A tyrosine on one of the helices of YfiA, a ribosome hibernation protein from Vibrio, is the landmark of the site considered here. Around it lie hydrophobic side chains from helices and strands, bordered by loops that carry charged residues. The binder is a nanobody, numbered sequentially along its chain rather than by an antibody scheme.

Target sequence: MKLNITGKNIEITSAIRNHIESKFKKLEKWQTDIISCQTTFSEEPGKQMKFEAVIKVPKGQLIASAIHEDLYAAINEVEQKLERQLNKLQHKPDARRAEKPEVVEEE

Starting nanobody: QVQLVESGGGLVQAEGSLRLSCLVSGDTSSALFMGWYRQAPGKQREFVARITSSGSLTYADSVRGRFTISKDNSKKTLYLQMGSLQPEDTAVYYCRLLGLYQYWGQGTQVTVSS

A model of the two together, with the target as the first chain:
Amino acid sequence: MKLNITGKNIEITSAIRNHIESKFKKLEKWQTDIISCQTTFSEEPGKQMKFEAVIKVPKGQLIASAIHEDLYAAINEVEQKLERQLNKLQHKPDARRAEKPEVVEEE
Amino acid sequence: QVQLVESGGGLVQAEGSLRLSCLVSGDTSSALFMGWYRQAPGKQREFVARITSSGSLTYADSVRGRFTISKDNSKKTLYLQMGSLQPEDTAVYYCRLLGLYQYWGQGTQVTVSS
Repeated sequence: MKLNITGKNIEITSAIRNHIESKFKKLEKWQTDIISCQTTFSEEPGKQMKFEAVIKVPKGQLIASAIHEDLYAAINEVEQKLERQLNKLQHKPDARRAEKPEVVEEE
Repeated sequence: QVQLVESGGGLVQAEGSLRLSCLVSGDTSSALFMGWYRQAPGKQREFVARITSSGSLTYADSVRGRFTISKDNSKKTLYLQMGSLQPEDTAVYYCRLLGLYQYWGQGTQVTVSS
């Protein structure tokens, strides 16, 4: 998965990049055609951190965001939200017990 | 886990100087920036100065030109050099590290007498 990571007015460090990359590897398990993923983080009022992700897929895009005091928690929540959206896209293939899903949603 | 320990506070006369230190222990490889904040009695904690991992500096308008933030990576220490101190600078000063988590020190009291 091609993952881009940007901090708004904040320079990213390799440790934070590696954490986001590691967390988002879980999304590859859903066997969807992920074209790209853009992530952005910023500091919000009240010492809050916002993390947002946009995943491009052949039929459109998936968007999730979260705000938390810790960037770690915001990343985790966004990843979980994206997992739920990806699972919804591939739910029918999973219900048919390991059939290789392809373009069943073209109907 | 990260621990931050401030030192160098105390009582000082107006127009005096102090240097605060913040000793950092633990893994700081994910740090985005470190900074100083302060809280006067009955007020909200307010931003004072910040230094990013790349060395970019930001100061609150109320301290610009009087305070200098710096760090010594070999000693794992963040500094705040405070000059031309005024009674309005009286507060507890806190060190902060922001990365995947937020860490705060216990604070060090600075009291500026007239």

All structures and binding effects described here are computed, and only experiments could confirm them.

In the starting model, the binder's CDR3 loop makes most of the contacts. Its L100 lies against the target's I16, H19 and landmark Y72, with backbone hydrogen bonds to L71 and Y72. From CDR1, L32 rests on the target's I10, I16 and F41, while the binder's R96 forms a salt bridge with the target's E43. Each design is compared with the baseline, the best sequence up to that point, which at first is the starting nanobody.

The first design makes the replacement G to N at position 99, in CDR3, and predicted binding worsens sharply. The glycine only grazes the target's I16 and L71, and the asparagine variant cannot be placed reliably on the target. Glycine takes little room and allows unusual backbone angles, either of which may matter right beside the binder's L100.

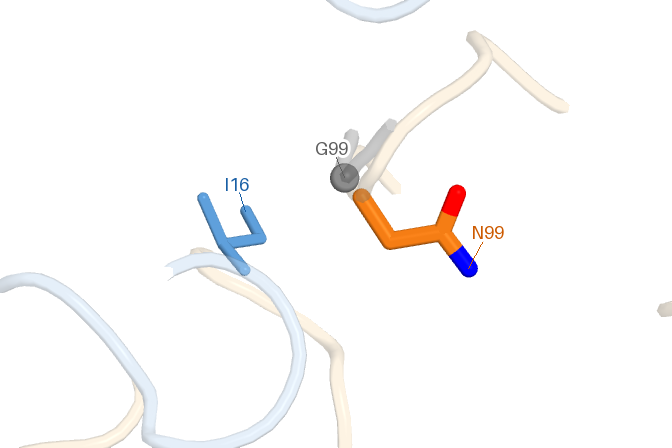
G to N at position 99, laid onto the baseline pose near target I16, with the old side chain gray, the new one orange and target residues blue. These views use one predicted model apiece and draw its polar contacts as dashes; the text follows the consensus of the predictions, so the two can differ.

The variant with Y to L at position 101, in CDR3, shows much poorer predicted binding. The tyrosine lies against the target's D70 and Y72, whereas leucine yields no dependable model of the complex. Leucine is hydrophobic but branched, so it may be a poor substitute for the flat face of a ring.

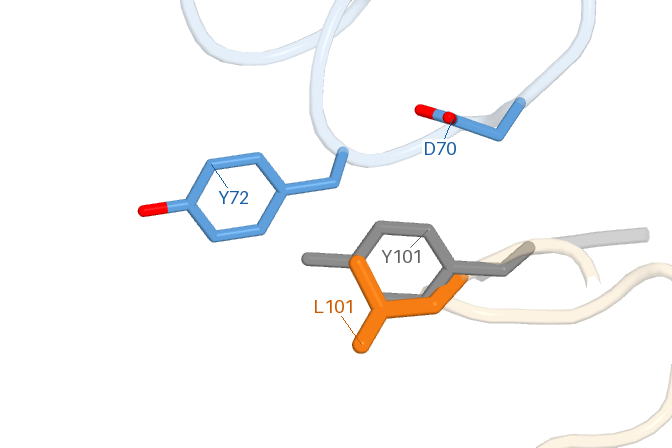
Y to L at position 101, with target D70 and Y72.

Within CDR3, combining L to G at position 98 with L to I at position 100 greatly decreases predicted affinity. The binding mode becomes uncertain. Glycine removes the side chain that rests on the target's M49, and isoleucine moves a branch next to the backbone that bonds to the target's L71 and Y72. Either could be responsible.

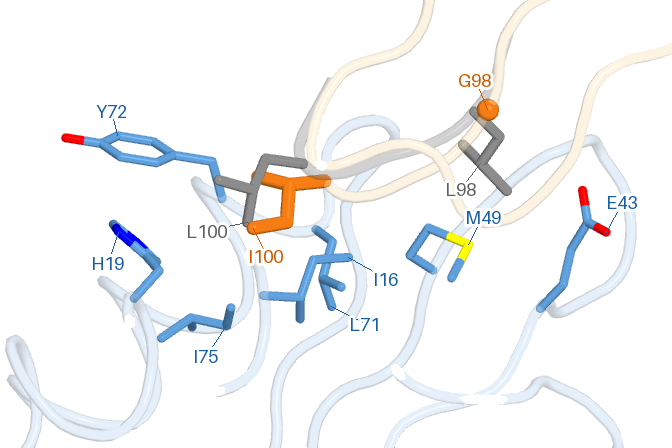
L to G at position 98 and L to I at position 100, laid onto the baseline pose, with target residues including I16, H19, M49 and Y72.

With T to D at position 58, in CDR2, predicted binding improves. Neither threonine nor aspartate keeps a steady contact with the target, so the contacts do not explain the gain. D58 joins the baseline.

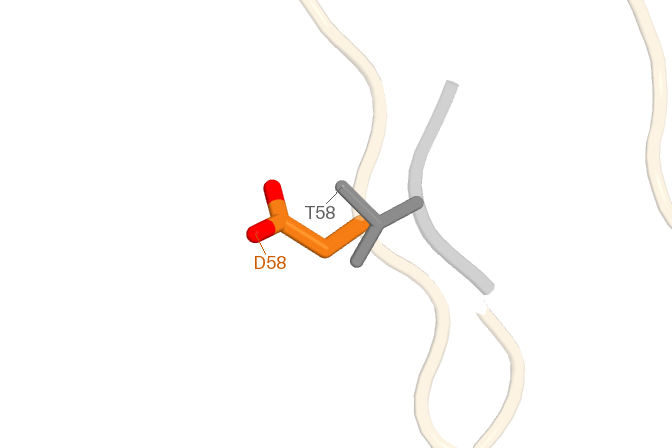
T to D at position 58, with no target residue close enough to be drawn.

The design pairing S to Y at position 29, in CDR1, with L to Y at position 98 shows far poorer computed binding. In the baseline, the serine brushes the target's A15 and the leucine sits on M49. With both tyrosines, no trustworthy pose emerges. One of the large rings may crowd the interface, but this design cannot say which.

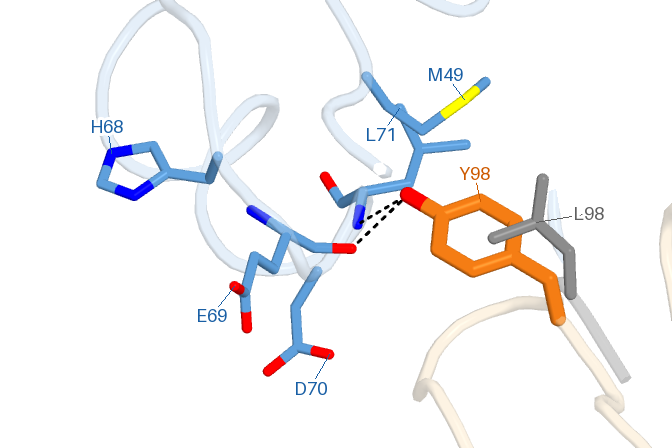
L to Y at position 98, with target M49, H68, E69, D70 and L71.

Within CDR2, S to A at position 53 together with S to R at position 56 increases predicted affinity. The alanine skims the target's T13, just as the serine did. Position 56 previously had no steady contact, but arginine reaches far enough to touch the target's N9 and E11 lightly. A positive charge near that glutamate is a plausible benefit, although neither replacement is tested alone. Both are carried forward.

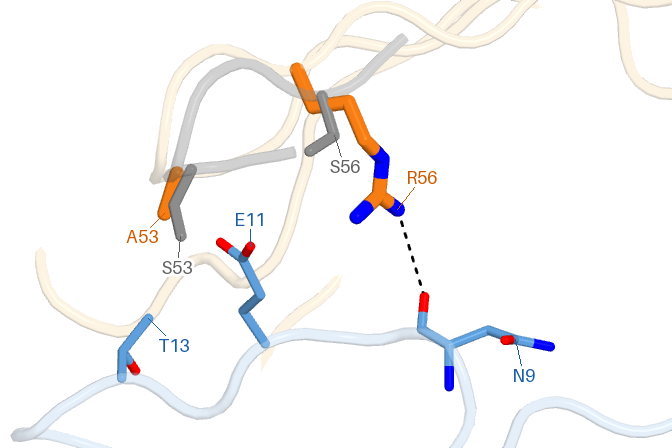
S to A at position 53 and S to R at position 56, with target N9, E11 and T13.

For L to K at position 98, the prediction is that binding worsens greatly. Leucine's contact with the target's M49 gives way to an uncertain pose. Although acidic target residues lie nearby, a flexible, charged lysine is probably a poor match for the nonpolar methionine.

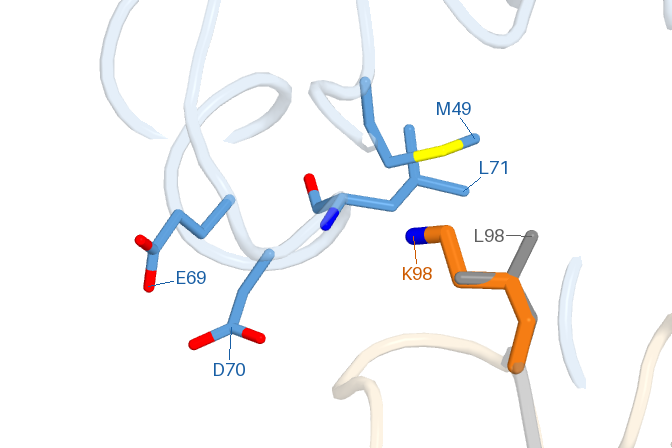
L to K at position 98, laid onto the baseline pose, with target M49, E69, D70 and L71.

The variant with R to P at position 56 shows much weaker predicted binding. The arginine lightly touches the target's N9 and E11, while the proline variant finds no convincing placement. Serine in earlier baselines managed without those contacts, so their loss seems an incomplete explanation. Proline also restricts the backbone and may distort CDR2.

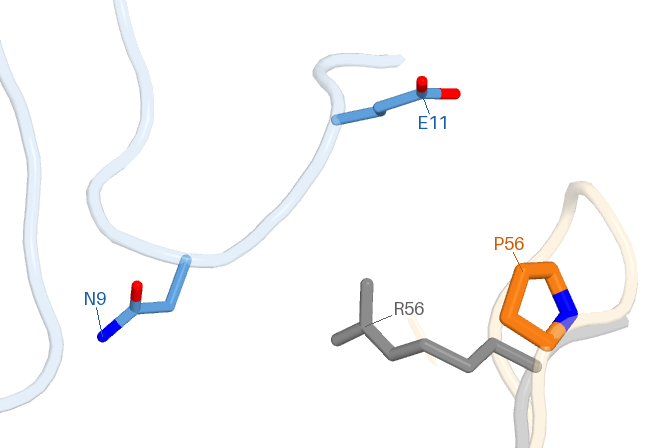
R to P at position 56, with target N9 and E11.

Within CDR3, changing Q to H at position 102 strongly decreases expected affinity. The glutamine hydrogen-bonds to the backbone of the target's K47 and E69, and its own backbone bonds to D70. With histidine, the model no longer settles on a reliable complex. Histidine can form hydrogen bonds too, but its rigid ring probably cannot reproduce the reach and geometry of the amide.

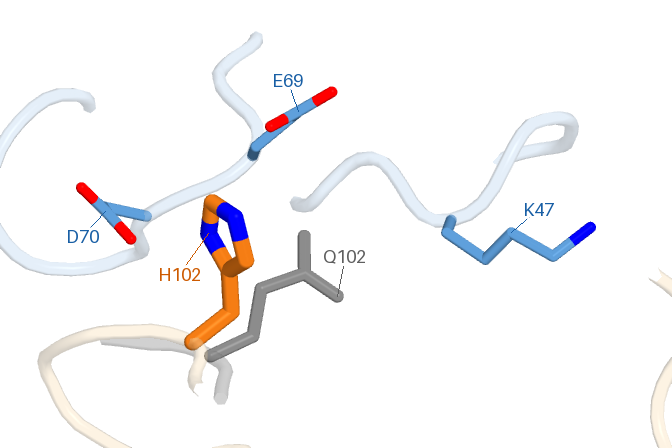
Q to H at position 102, with target K47, E69 and D70.

Next come A to T at position 31, in CDR1, and G to P at position 99, and predicted binding worsens markedly. The alanine makes only a glancing contact with the target's T13, as the glycine does with I16 and L71, yet the variant has no credible pose. Trading the most flexible residue for the most constrained could reshape CDR3, though the threonine may also contribute.

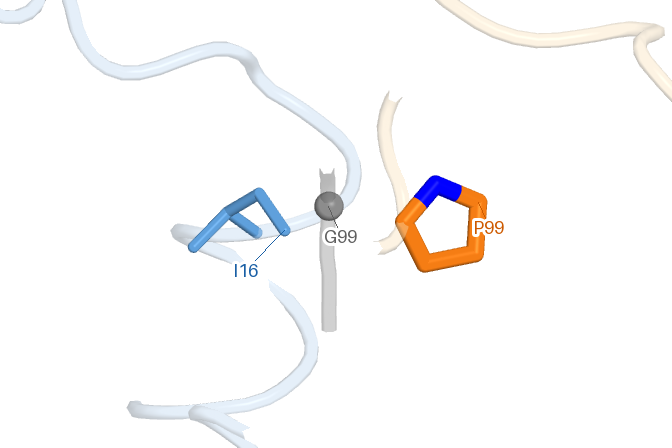
G to P at position 99, laid onto the baseline pose, with target I16.

The variant with A to L at position 31 and G to M at position 99 shows far poorer modelled binding. Larger hydrophobic side chains might seem a way to strengthen the faint contacts with the target's T13, I16 and L71, but the pose is again unresolved. A light contact need not mean spare room. The result fits a need for glycine at 99, although only the asparagine design isolates that position.

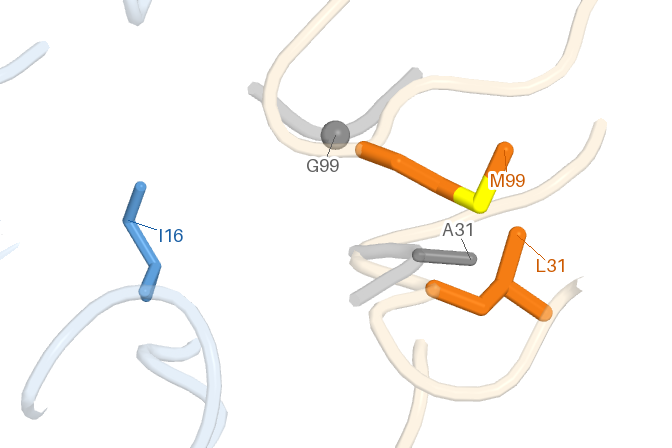
A to L at position 31 and G to M at position 99, with target I16.

Within the binder, Y to D at position 101 greatly lowers predicted affinity. The ring that lies on the target's D70 and Y72 is gone, and no dependable pose remains. Aspartate offers little surface for packing and would bring a negative charge close to D70. Like the leucine design, this suggests that the ring matters.

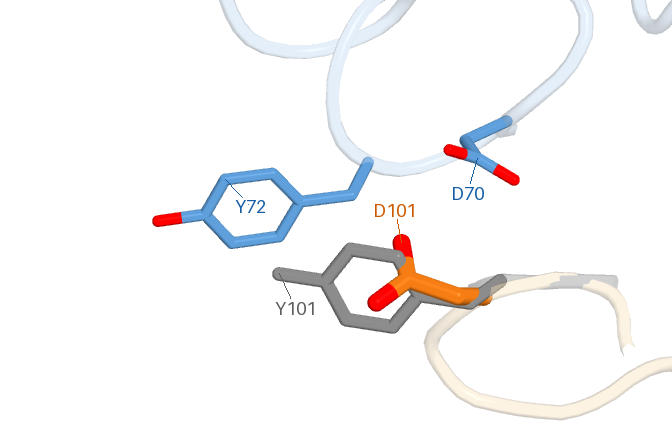
Y to D at position 101, laid onto the baseline pose, with target D70 and Y72.

When S to E at position 30, in CDR1, accompanies Y to F at position 101, predicted binding improves. The serine of the baseline grazes the target's T13, A15 and I16, whereas the longer glutamate settles against A15. Phenylalanine preserves the packing on the target's D70 and Y72, so the hydroxyl appears dispensable.

Elsewhere, the binder's L32 gains contact with the target's T13, and Q102 now packs against the target's K47 while framework Y37 no longer does. The binder's R45 also comes close to K47, a potentially repulsive pairing. The gain cannot be assigned to either replacement, and both enter the baseline.

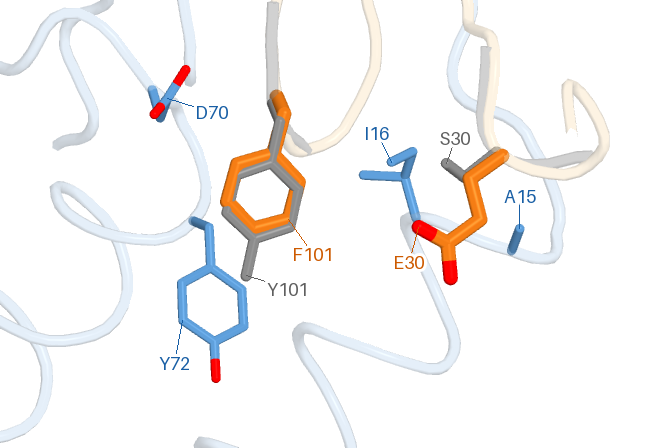
S to E at position 30 and Y to F at position 101, with target A15, I16, D70 and Y72.

The design with E to S at position 30 and F to Y at position 33, both in CDR1, shows essentially unchanged predicted binding. Serine returns to its light contacts with the target's T13, A15 and I16. Tyrosine keeps the phenylalanine's packing on the target's I10 and adds a hydrogen bond to E43. Meanwhile, the binder's L32 loses contact with T13, Q102 stops packing on K47, and R56 loses a salt bridge that it makes with E11 in the current baseline. Gains and losses may cancel, and the baseline keeps E30 and F33.

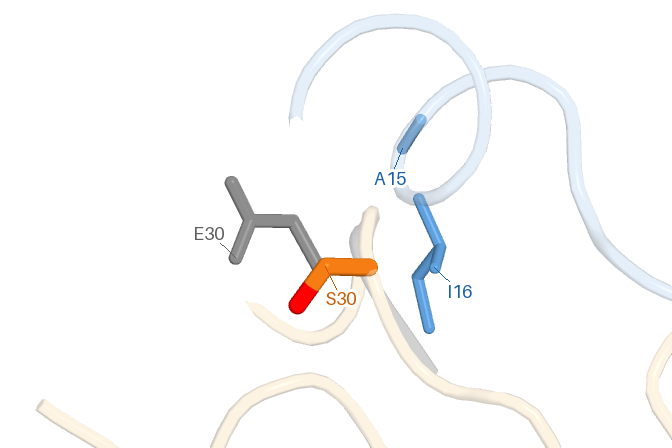
E to S at position 30, with target A15 and I16.

Within CDR3, L to R at position 100 sharply decreases computed affinity. Arginine packs against the target's D70 and Y72 and forms a salt bridge with D70. However, it gives up leucine's contacts with I16 and H19 and the backbone hydrogen bond to Y72, keeping the one to L71. The binder's F101 also leaves Y72, and Q102 loses its bond to the K47 backbone. New contacts from the binder's E30 to Y72 and from L98 to I10 suggest a shifted interface. The salt bridge apparently cannot pay for the lost hydrophobic fit.

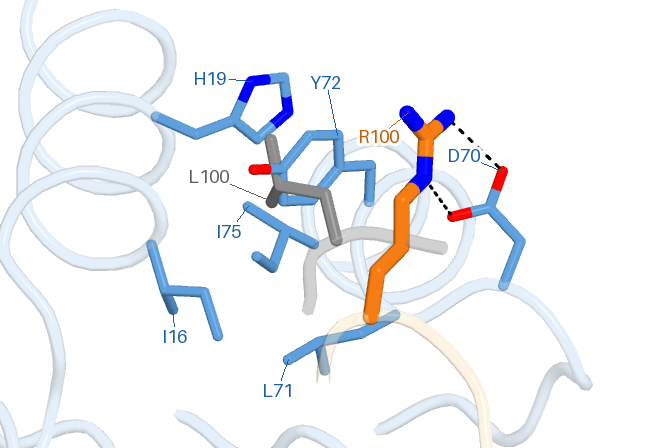
L to R at position 100, with target I16, H19, D70, L71, Y72 and I75.

With L to F at position 98, predicted binding worsens considerably. Phenylalanine still rests on the target's M49, but the binder's L32 loses contact with I12 and T13. The binder's Y37 and R96 now pack on the target's K47, R45 moves away from that lysine, and R56 bonds to the backbone of N9. These mixed changes do not clearly explain so large a loss. The bulkier ring may tilt the binder, and together with the other designs at 98 it suggests that shape matters as well as hydrophobicity.

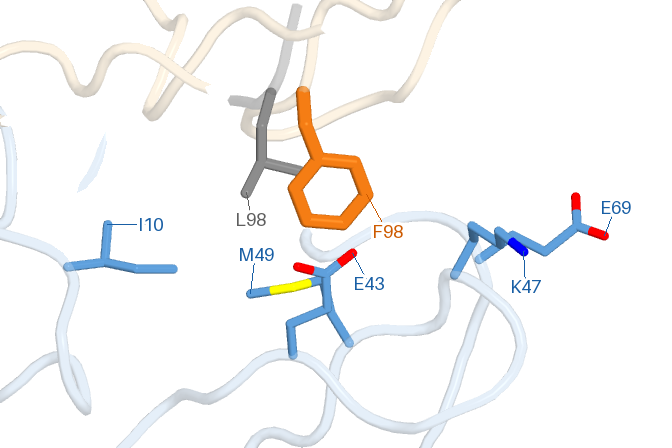
L to F at position 98, with target I10, E43, K47, M49 and E69.

The best design overall therefore carries S to E at position 30, S to A at 53, S to R at 56, T to D at 58 and Y to F at 101. It is predicted to bind far better than the starting nanobody, with a confidently modelled interface.

Final nanobody: QVQLVESGGGLVQAEGSLRLSCLVSGDTSEALFMGWYRQAPGKQREFVARITASGRLDYADSVRGRFTISKDNSKKTLYLQMGSLQPEDTAVYYCRLLGLFQYWGQGTQVTVSS

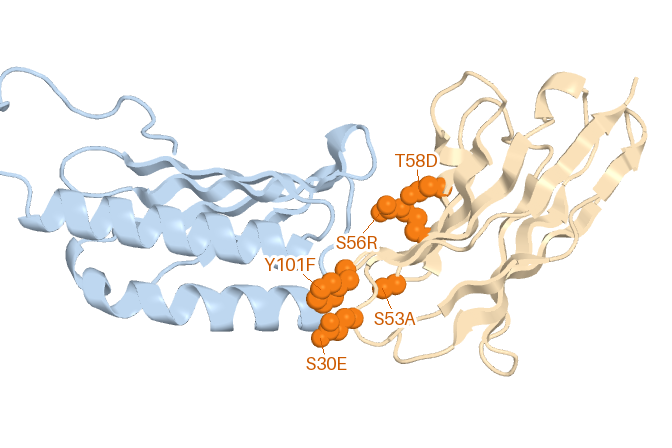
The final complex, with the target pale blue, the binder pale orange and side chains that differ from the start as orange spheres.

For this target, the predictions favor a closely fitted CDR3. That means leucine at 98 against the target's M49, glycine at 99, and leucine at 100 against I16, H19 and Y72. They also favor an aromatic ring at 101 over the target's D70 and Y72, and a glutamine at 102 to bond with the backbone of K47 and E69.

Around that core, the binder's hydrophobic L32 and F33 cover the target's I10 region, and R96 pairs with E43, though positions 32 and 96 are never varied. In CDR2, polar T52 and S54 and positive R56 surround the target's E11, and R50 bonds to the backbone of N9. The binder's periphery offers the most room for change: D58 helps predicted binding for reasons the contacts leave open, and E30 and A53 each belong to a favorable pair. The predictions argue against proline at 56, charge at 98, 100 or 101, extra bulk at 98 or 99, histidine at 102, and loss of the ring at 101.